# Substitutions in a nanobody against an FtsK gamma domain-containing protein

The target is an FtsK gamma domain-containing protein from Vibrionaceae, possibly just one domain of it.

Target sequence: MNHDDLMMKLEQREQRILNQVVVGLSEREVFGTSAIQRLCRIGYNFARRIVELGVSEGLFCSVNDYQFSLTEQGKALSEKIKNQQKQPL

Starting nanobody (numbered sequentially, like the target): EVQLQASGGGLVQAGGSLRLSCAASGRTFGLAPMAWFRQAPGKEREFVTAINRFGIPISYTDSVKGRFTISRDNAKNTVYLEMNSLKPEDTAVYYCATRRRGSPGSFEDESAYYYWGQGTQVTVSS

Structure prediction before any mutation:
Amino acid sequence: MNHDDLMMKLEQREQRILNQVVVGLSEREVFGTSAIQRLCRIGYNFARRIVELGVSEGLFCSVNDYQFSLTEQGKALSEKIKNQQKQPL
Amino acid sequence: EVQLQASGGGLVQAGGSLRLSCAASGRTFGLAPMAWFRQAPGKEREFVTAINRFGIPISYTDSVKGRFTISRDNAKNTVYLEMNSLKPEDTAVYYCATRRRGSPGSFEDESAYYYWGQGTQVTVSS
Repeated sequence: MNHDDLMMKLEQREQRILNQVVVGLSEREVFGTSAIQRLCRIGYNFARRIVELGVSEGLFCSVNDYQFSLTEQGKALSEKIKNQQKQPL
Repeated sequence: EVQLQASGGGLVQAGGSLRLSCAASGRTFGLAPMAWFRQAPGKEREFVTAINRFGIPISYTDSVKGRFTISRDNAKNTVYLEMNSLKPEDTAVYYCATRRRGSPGSFEDESAYYYWGQGTQVTVSS
């Protein structure tokens, strides 16, 4: 597997995890990396990366050093995914 | 290694519409938020709008809210800016830009964007 293929697979996994987080934690007022770890069955370093990506995509905002919440954009993505899951593909 | 090509500019009368396109080519697997900036003659380049990789608009500068719409088609690696109700003050070179995945910084801060298109001229006559 070359470098480009590895990066593409990593990006796809990150995207799946981000989708899982915005849906699975949509009812939470705040969450931290531990909630992501439990929800997605991933390690701390990967959960931290997911937080970084969510913030960089405007899906999460920082409440403090350890807690985050969904932005309006994060909630919008959550609703989009939920609607797609209810419809035939 | 990422190249951005902005197009769709032109001359239009006030009240008119234009659609700009920003096509990404090269290595695009890591597409992150994409933004439009504009620079009017004699002015500093200013943020217009940004969209995340999921196709959700992040923000619009106040002067374009309700008139401009950003969207993207990830299958075509292209971001669009639909500009309606154009005004003479919208006259500028419009640049598209993208930033690294996961990079920090304000979405409105041009220094957070690593890859820039050449720009496309929009001229709105009164």

All structures and outcomes here come from computational prediction, not from measurement.

## Pro33→Lys

Pro33, in the binder's CDR1, rests against target Glu57. With lysine there, the variant ranks far lower than the starting design, which remains the incumbent. No reliable binding pose emerges. A positive charge beside a glutamate looks attractive, but the site may need proline's compact shape or its restraint on the backbone.

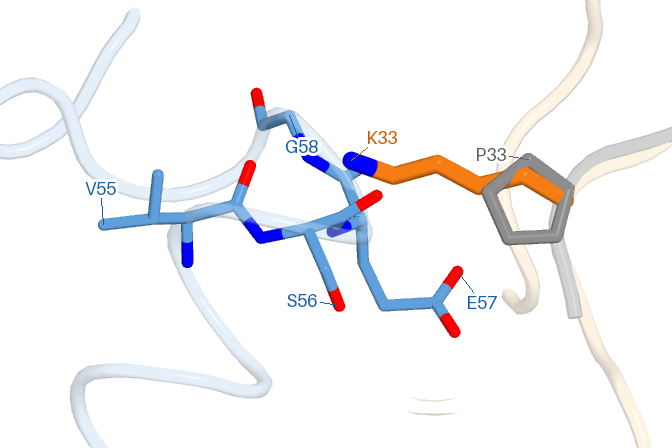
Pro33→Lys overlaid on the earlier pose near target Ser56 and Glu57, with the old side chain gray, the new one orange and target residues blue. The close-ups each come from a single predicted structure, whose polar contacts are dashed; a bond that most other predictions lack is treated as absent in the text.

## Ile58→Val

Ile58 of CDR2 hydrogen-bonds through its backbone to target Gln73. Shortening it to valine leaves the ranking essentially unchanged, so isoleucine stays. Valine only grazes target Glu57 and Gln73, while binder Phe107 gains contact with Glu57. The original hydrogen bond seems dispensable, or its loss is offset.

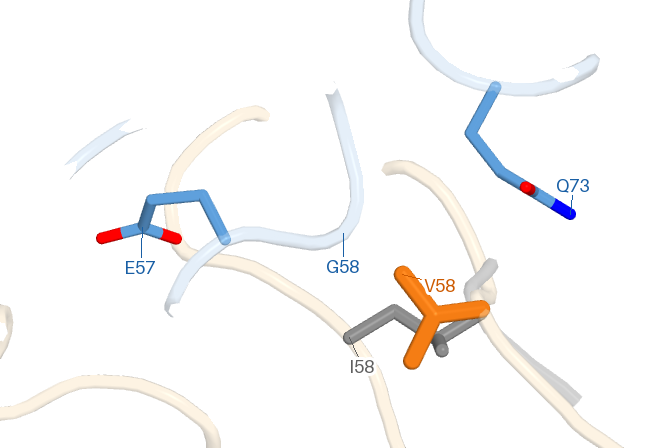
Ile58→Val with target Glu57, Gly58 and Gln73.

## Pro33→Arg

Arginine now replaces the CDR1 proline that touches target Glu57. This substitution is expected to reduce affinity sharply and is dropped. As with lysine, the complex cannot be modelled with confidence, which suggests that a long, positive side chain does not fit here.

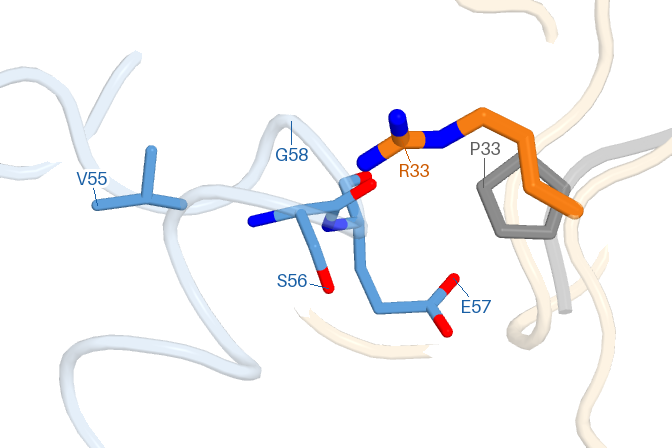
Pro33→Arg overlaid on the earlier pose, beside target Val55 through Gly58.

## Arg101→Pro

Arg101, in CDR3, forms salt bridges with target Glu11 and Glu14, packs against Glu11 and Leu53, and lies near the like-charged Arg49. The proline variant ranks far below the incumbent and has no dependable pose. Proline removes both charge and reach, and it may also distort the loop.

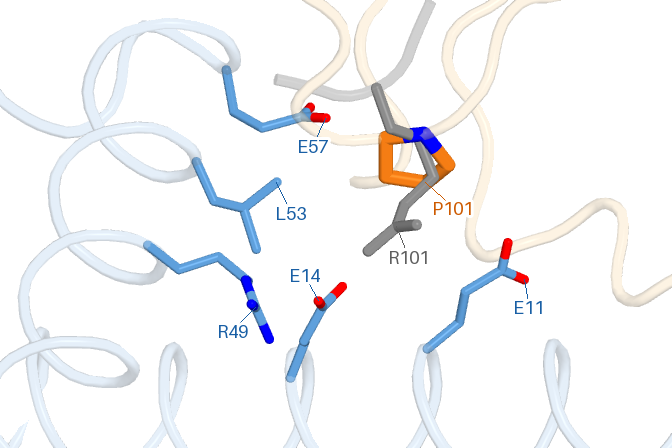
Arg101→Pro with target Glu11, Glu14, Arg49 and Leu53.

## Phe29→Tyr

Phe29 of CDR1 leans on Met7 in the target's N-terminal helix. Tyrosine is expected to enhance affinity greatly, and this variant becomes the incumbent.

The ring keeps Met7 and also contacts target Asp4. Elsewhere, the backbone of binder Phe54 gains a hydrogen bond to target Lys80, and binder Arg101 bonds to target Gln15 and Glu57 while moving away from Arg49. Binder Pro33 and Arg53 lose their packing on Glu57. Tyrosine plausibly suits a surface where a greasy methionine adjoins an aspartate, because it adds a polar tip to the same ring.

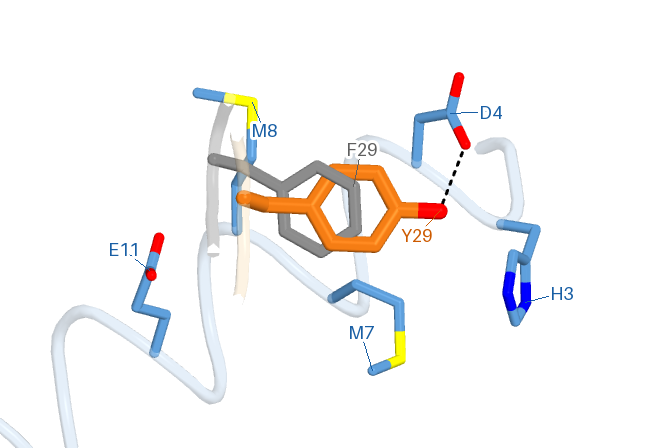
Phe29→Tyr with target Asp4, Met7 and Met8.

## Arg53→Phe

In CDR2, Arg53 makes a salt bridge to target Glu11 and a backbone hydrogen bond to Glu57. Phenylalanine ranks far lower, so the Tyr29 design stands.

The ring lies against target Glu11 and Gln15 and the backbone bond survives, but the salt bridge is gone. Binder Arg101 also loses its bridge to target Glu14, and binder Phe54 and Ile56 lose contact with target Glu57 and Ala76, respectively. In this sequence background, the new packing apparently cannot offset those losses.

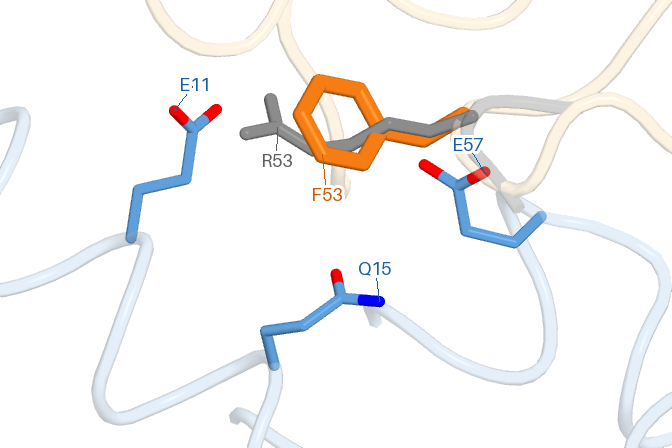
Arg53→Phe with target Glu11, Gln15 and Glu57.

## Gly30→Asp

Gly30 of CDR1 hydrogen-bonds to target Glu11 through its backbone. The aspartate variant ranks higher and takes over as incumbent, carrying Tyr29 with it.

Asp30 makes no persistent contact with the target. Binder Arg27 loses its salt bridge to target Asp4, and binder Arg101 gives up target Gln15 and Glu57 and returns toward Arg49. These contacts do not explain the gain. An effect on loop shape is possible, since aspartate is less flexible than glycine.

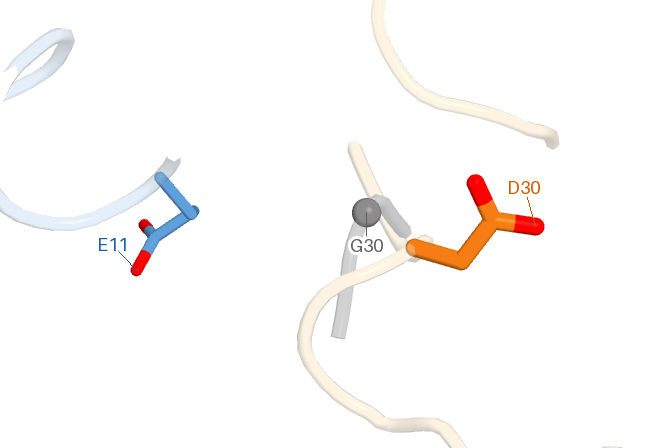
Gly30→Asp beside target Glu11.

## Pro57→Gly

The binder's Pro57, in CDR2, only brushes target Gln73. Glycine is expected to reduce affinity severely, and proline is retained. The variant yields no trustworthy pose. With so little direct contact at stake, proline probably matters by shaping CDR2.

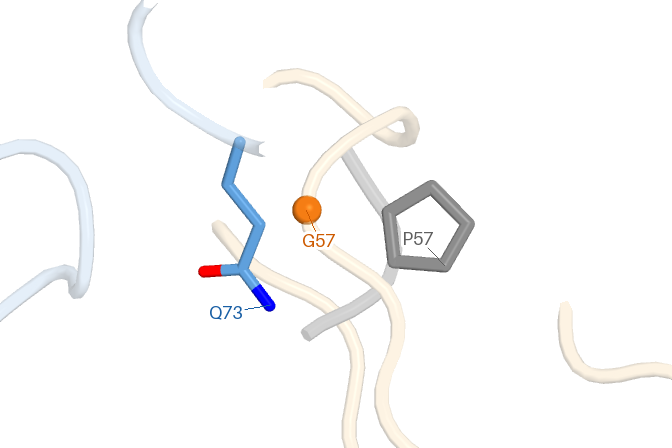
Pro57→Gly near target Gln73.

## Arg53→Phe in the Asp30 background

In the current incumbent, binder Arg53 packs against target Glu11 and Gln15, forming a salt bridge with the former and a hydrogen bond with the latter. Its backbone still bonds to target Glu57. This time phenylalanine ranks higher, and it joins Tyr29 and Asp30 in the new incumbent.

Phe53 keeps the packing and the backbone bond. Binder Pro33 regains target Glu57, while binder Gly102 loses its backbone bond to target Ser56. The ring touches the same residues as in the earlier attempt, but binder Arg101 now keeps its bridge to target Glu14, which may contribute to the reversal. The two backgrounds differ only at position 30, so a substitution's predicted value can depend on a residue with no steady target contact.

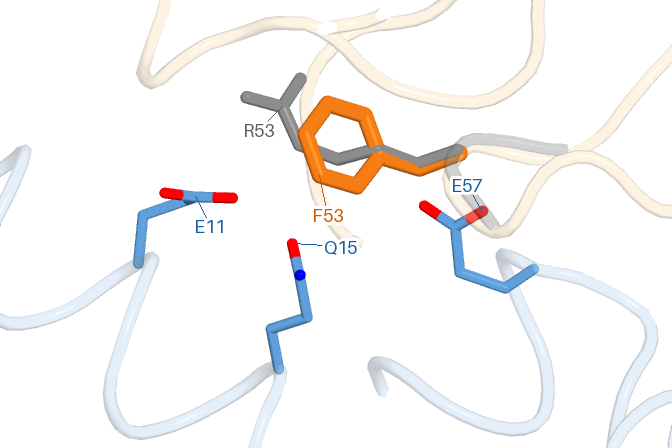
Arg53→Phe in the Asp30 design, with target Glu11, Gln15 and Glu57.

## Arg101→Phe

Arg101 of CDR3 now bridges to target Glu14 and lies along Glu11 and Leu53, still near Arg49. Phenylalanine here ranks far lower and is discarded.

The ring contacts target Glu11, Gln15, Leu18, Leu53 and Glu57, but it cannot form a salt bridge. Binder Tyr29 also loses its hold on target Asp4 and Met7. Broader local packing seems a poor trade for the charge pair and the CDR1 contacts.

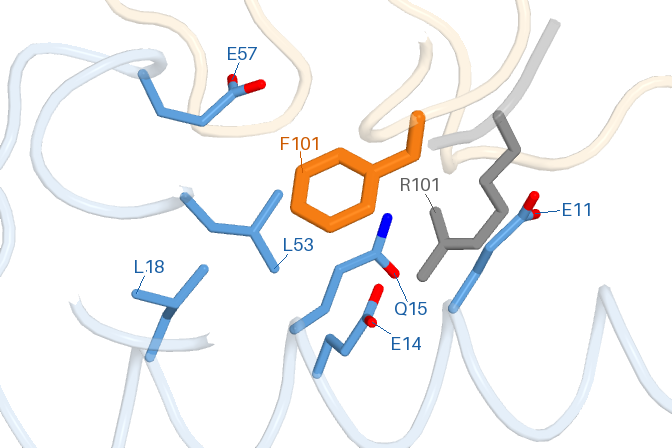
Arg101→Phe with the old binder overlaid on the new pose, showing target Glu11, Glu14, Leu18 and Leu53.

## Tyr29→Arg

Tyr29 in CDR1 hydrogen-bonds to target Asp4 and packs against Asp4, Met7 and Met8. A large drop in affinity is expected with arginine, so tyrosine stays. No credible pose is found. Arginine could in principle pair with the aspartate, but the methionines probably favor an aromatic ring.

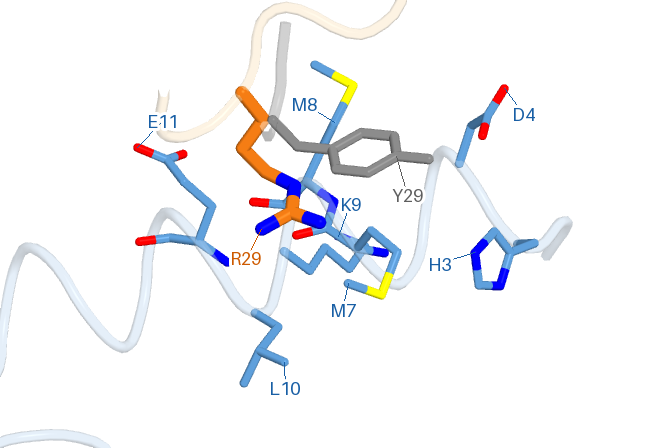
Tyr29→Arg overlaid on the earlier pose, near target Asp4, Met7 and Met8.

## Phe53→Asn

The binder's Phe53 covers target Glu11 and Gln15, with its backbone bonded to Glu57. The asparagine variant ranks far beneath the incumbent and is set aside.

Asn53 keeps the backbone bond and hydrogen-bonds to target Glu11, which also gains polar contacts from binder Asp30 and Arg101. However, the ring's packing disappears, as do the contacts of binder Pro33 with target Glu57 and binder Ile56 with target Ala76. This position appears to need a side chain large enough to lie across the helix, as arginine and phenylalanine can.

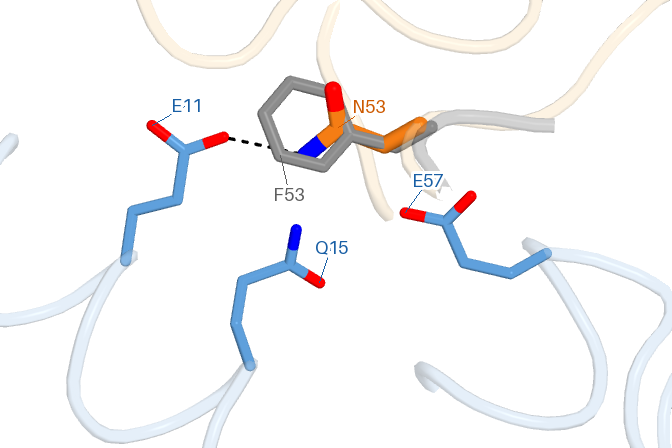
Phe53→Asn with target Glu11, Gln15 and Glu57.

## Asn52→Tyr

Asn52 of CDR2 sits against target Glu57 and hydrogen-bonds to its backbone. Tyrosine is expected to reduce affinity substantially, and the incumbent holds. The pose becomes uncertain. A bond to the target's backbone requires close approach, which a bulky ring would likely obstruct.

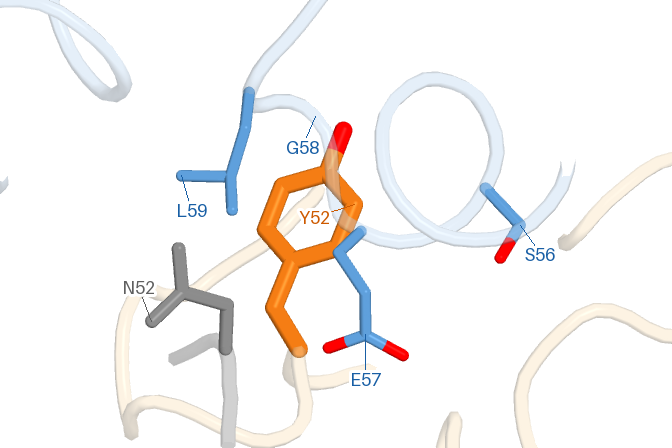
Asn52→Tyr with target Ser56 through Leu59.

## Arg101→Tyr

Tyrosine replaces the CDR3 arginine that pairs with target Glu14 and touches Glu11 and Leu53. The result ranks far lower, leaving arginine in place.

Tyr101 preserves the packing but not the salt bridge. Target Glu11 also loses contact with binder Phe53 and ends up near the like-charged binder Asp30. Proline, phenylalanine and tyrosine all lack arginine's positive charge, so that charge probably matters despite the nearby target Arg49.

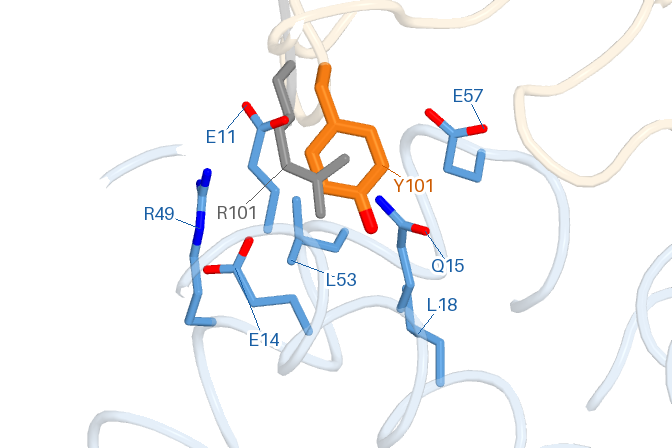
Arg101→Tyr with target Glu11, Glu14, Arg49 and Leu53.

## Phe54→His

Phe54, in CDR2, nestles among target Gln15, Leu18, Glu57, Leu59 and Leu77, and its backbone hydrogen-bonds to Lys80. Histidine ranks far lower and is not kept. Its binding mode is unresolved, but a smaller, more polar ring is presumably a poor match for this leucine-lined site.

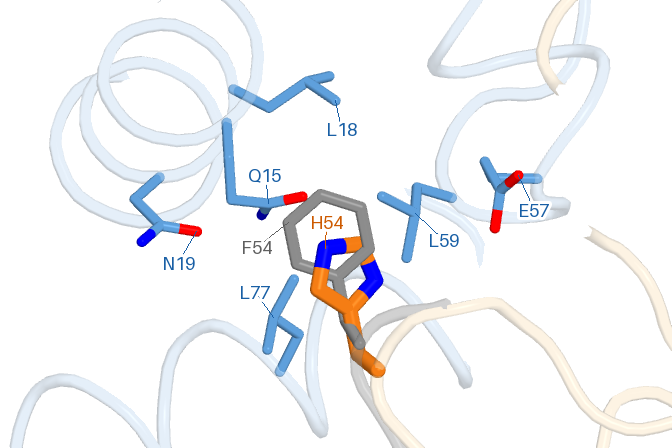
Phe54→His with target Gln15, Leu18, Leu59 and Leu77.

## Ser103→Arg

Ser103 of CDR3 makes only glancing contact with target Ser56. Arginine leaves expected affinity about level, so the incumbent is unchanged. The new side chain is just as peripheral, although binder Arg99 gains a hydrogen bond to the backbone of target Ser56. Position 103 seems to contribute little with either residue.

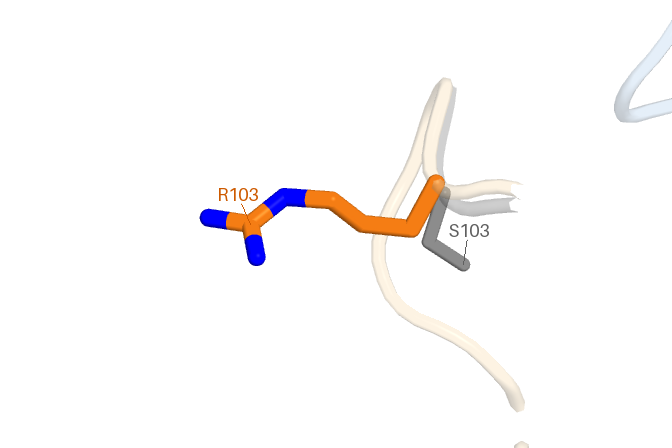
Ser103→Arg, with no target residue near enough to draw.

## Phe54→Arg

Arginine takes the place of the CDR2 ring that contacts the target's leucines, Gln15 and Glu57. It is expected to reduce affinity drastically, and Phe54 remains. No convincing pose results. Together with histidine, this suggests that the site favors a hydrophobic occupant, even with a glutamate at its edge.

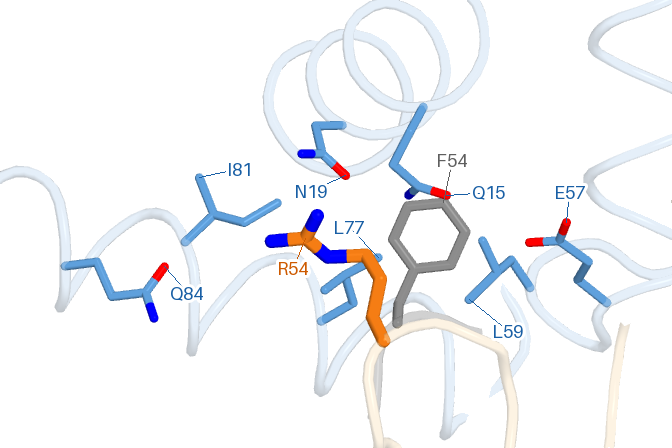
Phe54→Arg with target Gln15, Glu57, Leu59 and Leu77.

## Thr28→Val

Thr28 in CDR1 lightly touches target Met8. The valine variant ranks about the same and is not adopted. Valine grazes Met8 too, so swapping a hydroxyl for a methyl probably matters little at this distance.

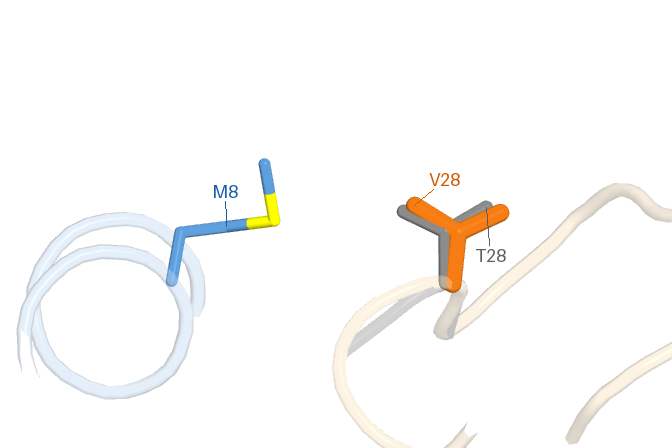
Thr28→Val beside target Met8.

## Pro57→Tyr

Tyrosine replaces the CDR2 proline that skims target Gln73. It ranks far lower, and the incumbent stands. Again there is no reliable pose. Both a tiny and a bulky replacement fare poorly, which supports a role for proline in setting the loop's shape.

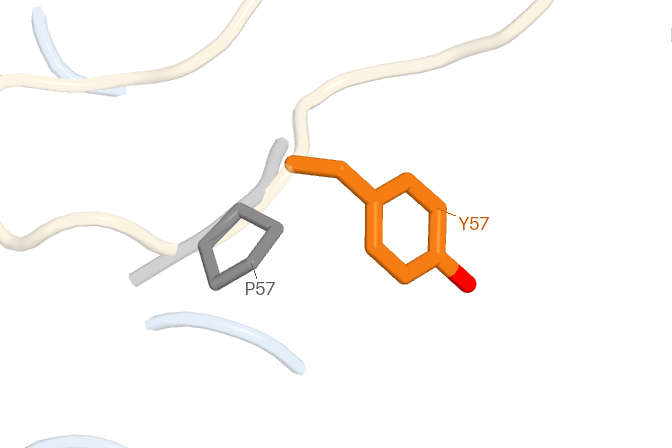
Pro57→Tyr, with no target residue close enough to show.

## The resulting design

The best design combines Phe29→Tyr, Gly30→Asp and Arg53→Phe. It ranks far higher than the start, and its interface is predicted with confidence.

Final sequence: EVQLQASGGGLVQAGGSLRLSCAASGRTYDLAPMAWFRQAPGKEREFVTAINFFGIPISYTDSVKGRFTISRDNAKNTVYLEMNSLKPEDTAVYYCATRRRGSPGSFEDESAYYYWGQGTQVTVSS

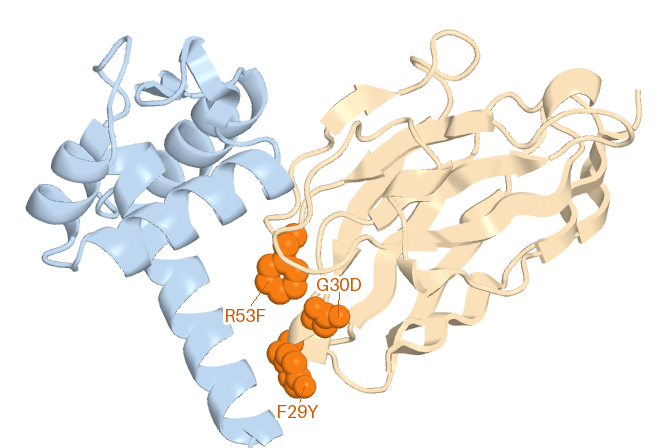
The whole final complex, with the target pale blue, the binder pale orange and the substituted side chains as orange spheres.

## What this target wants from a binder

The predictions favor tyrosine at binder position 29, where a ring meets target Met7 and Met8 and a hydroxyl can reach Asp4. They favor hydrophobic phenylalanine at 54, among target Leu18, Leu59 and Leu77, and positively charged arginine at 101, paired with target Glu14. Binder position 53 prefers a large side chain across target Glu11 and Gln15: arginine with Gly30, but phenylalanine once Asp30 is present.

Around target Glu57, the predictions favor keeping the compact binder residues Pro33 and Asn52. Binder Pro57 is also worth preserving, probably for loop shape. Binder Ile56 and Phe107 add packing, though neither was varied, while positions 28, 58 and 103 tolerate the substitutions tried without benefit.

The changes to avoid are long, positive side chains at 29 or 33, bulk at 52, a small polar residue at 53, polar or charged residues at 54, and loss of the charge at 101. A nearby acidic target residue is not sufficient reason to add a positive charge, and a substitution that ranks lower in one background may deserve another test in the next.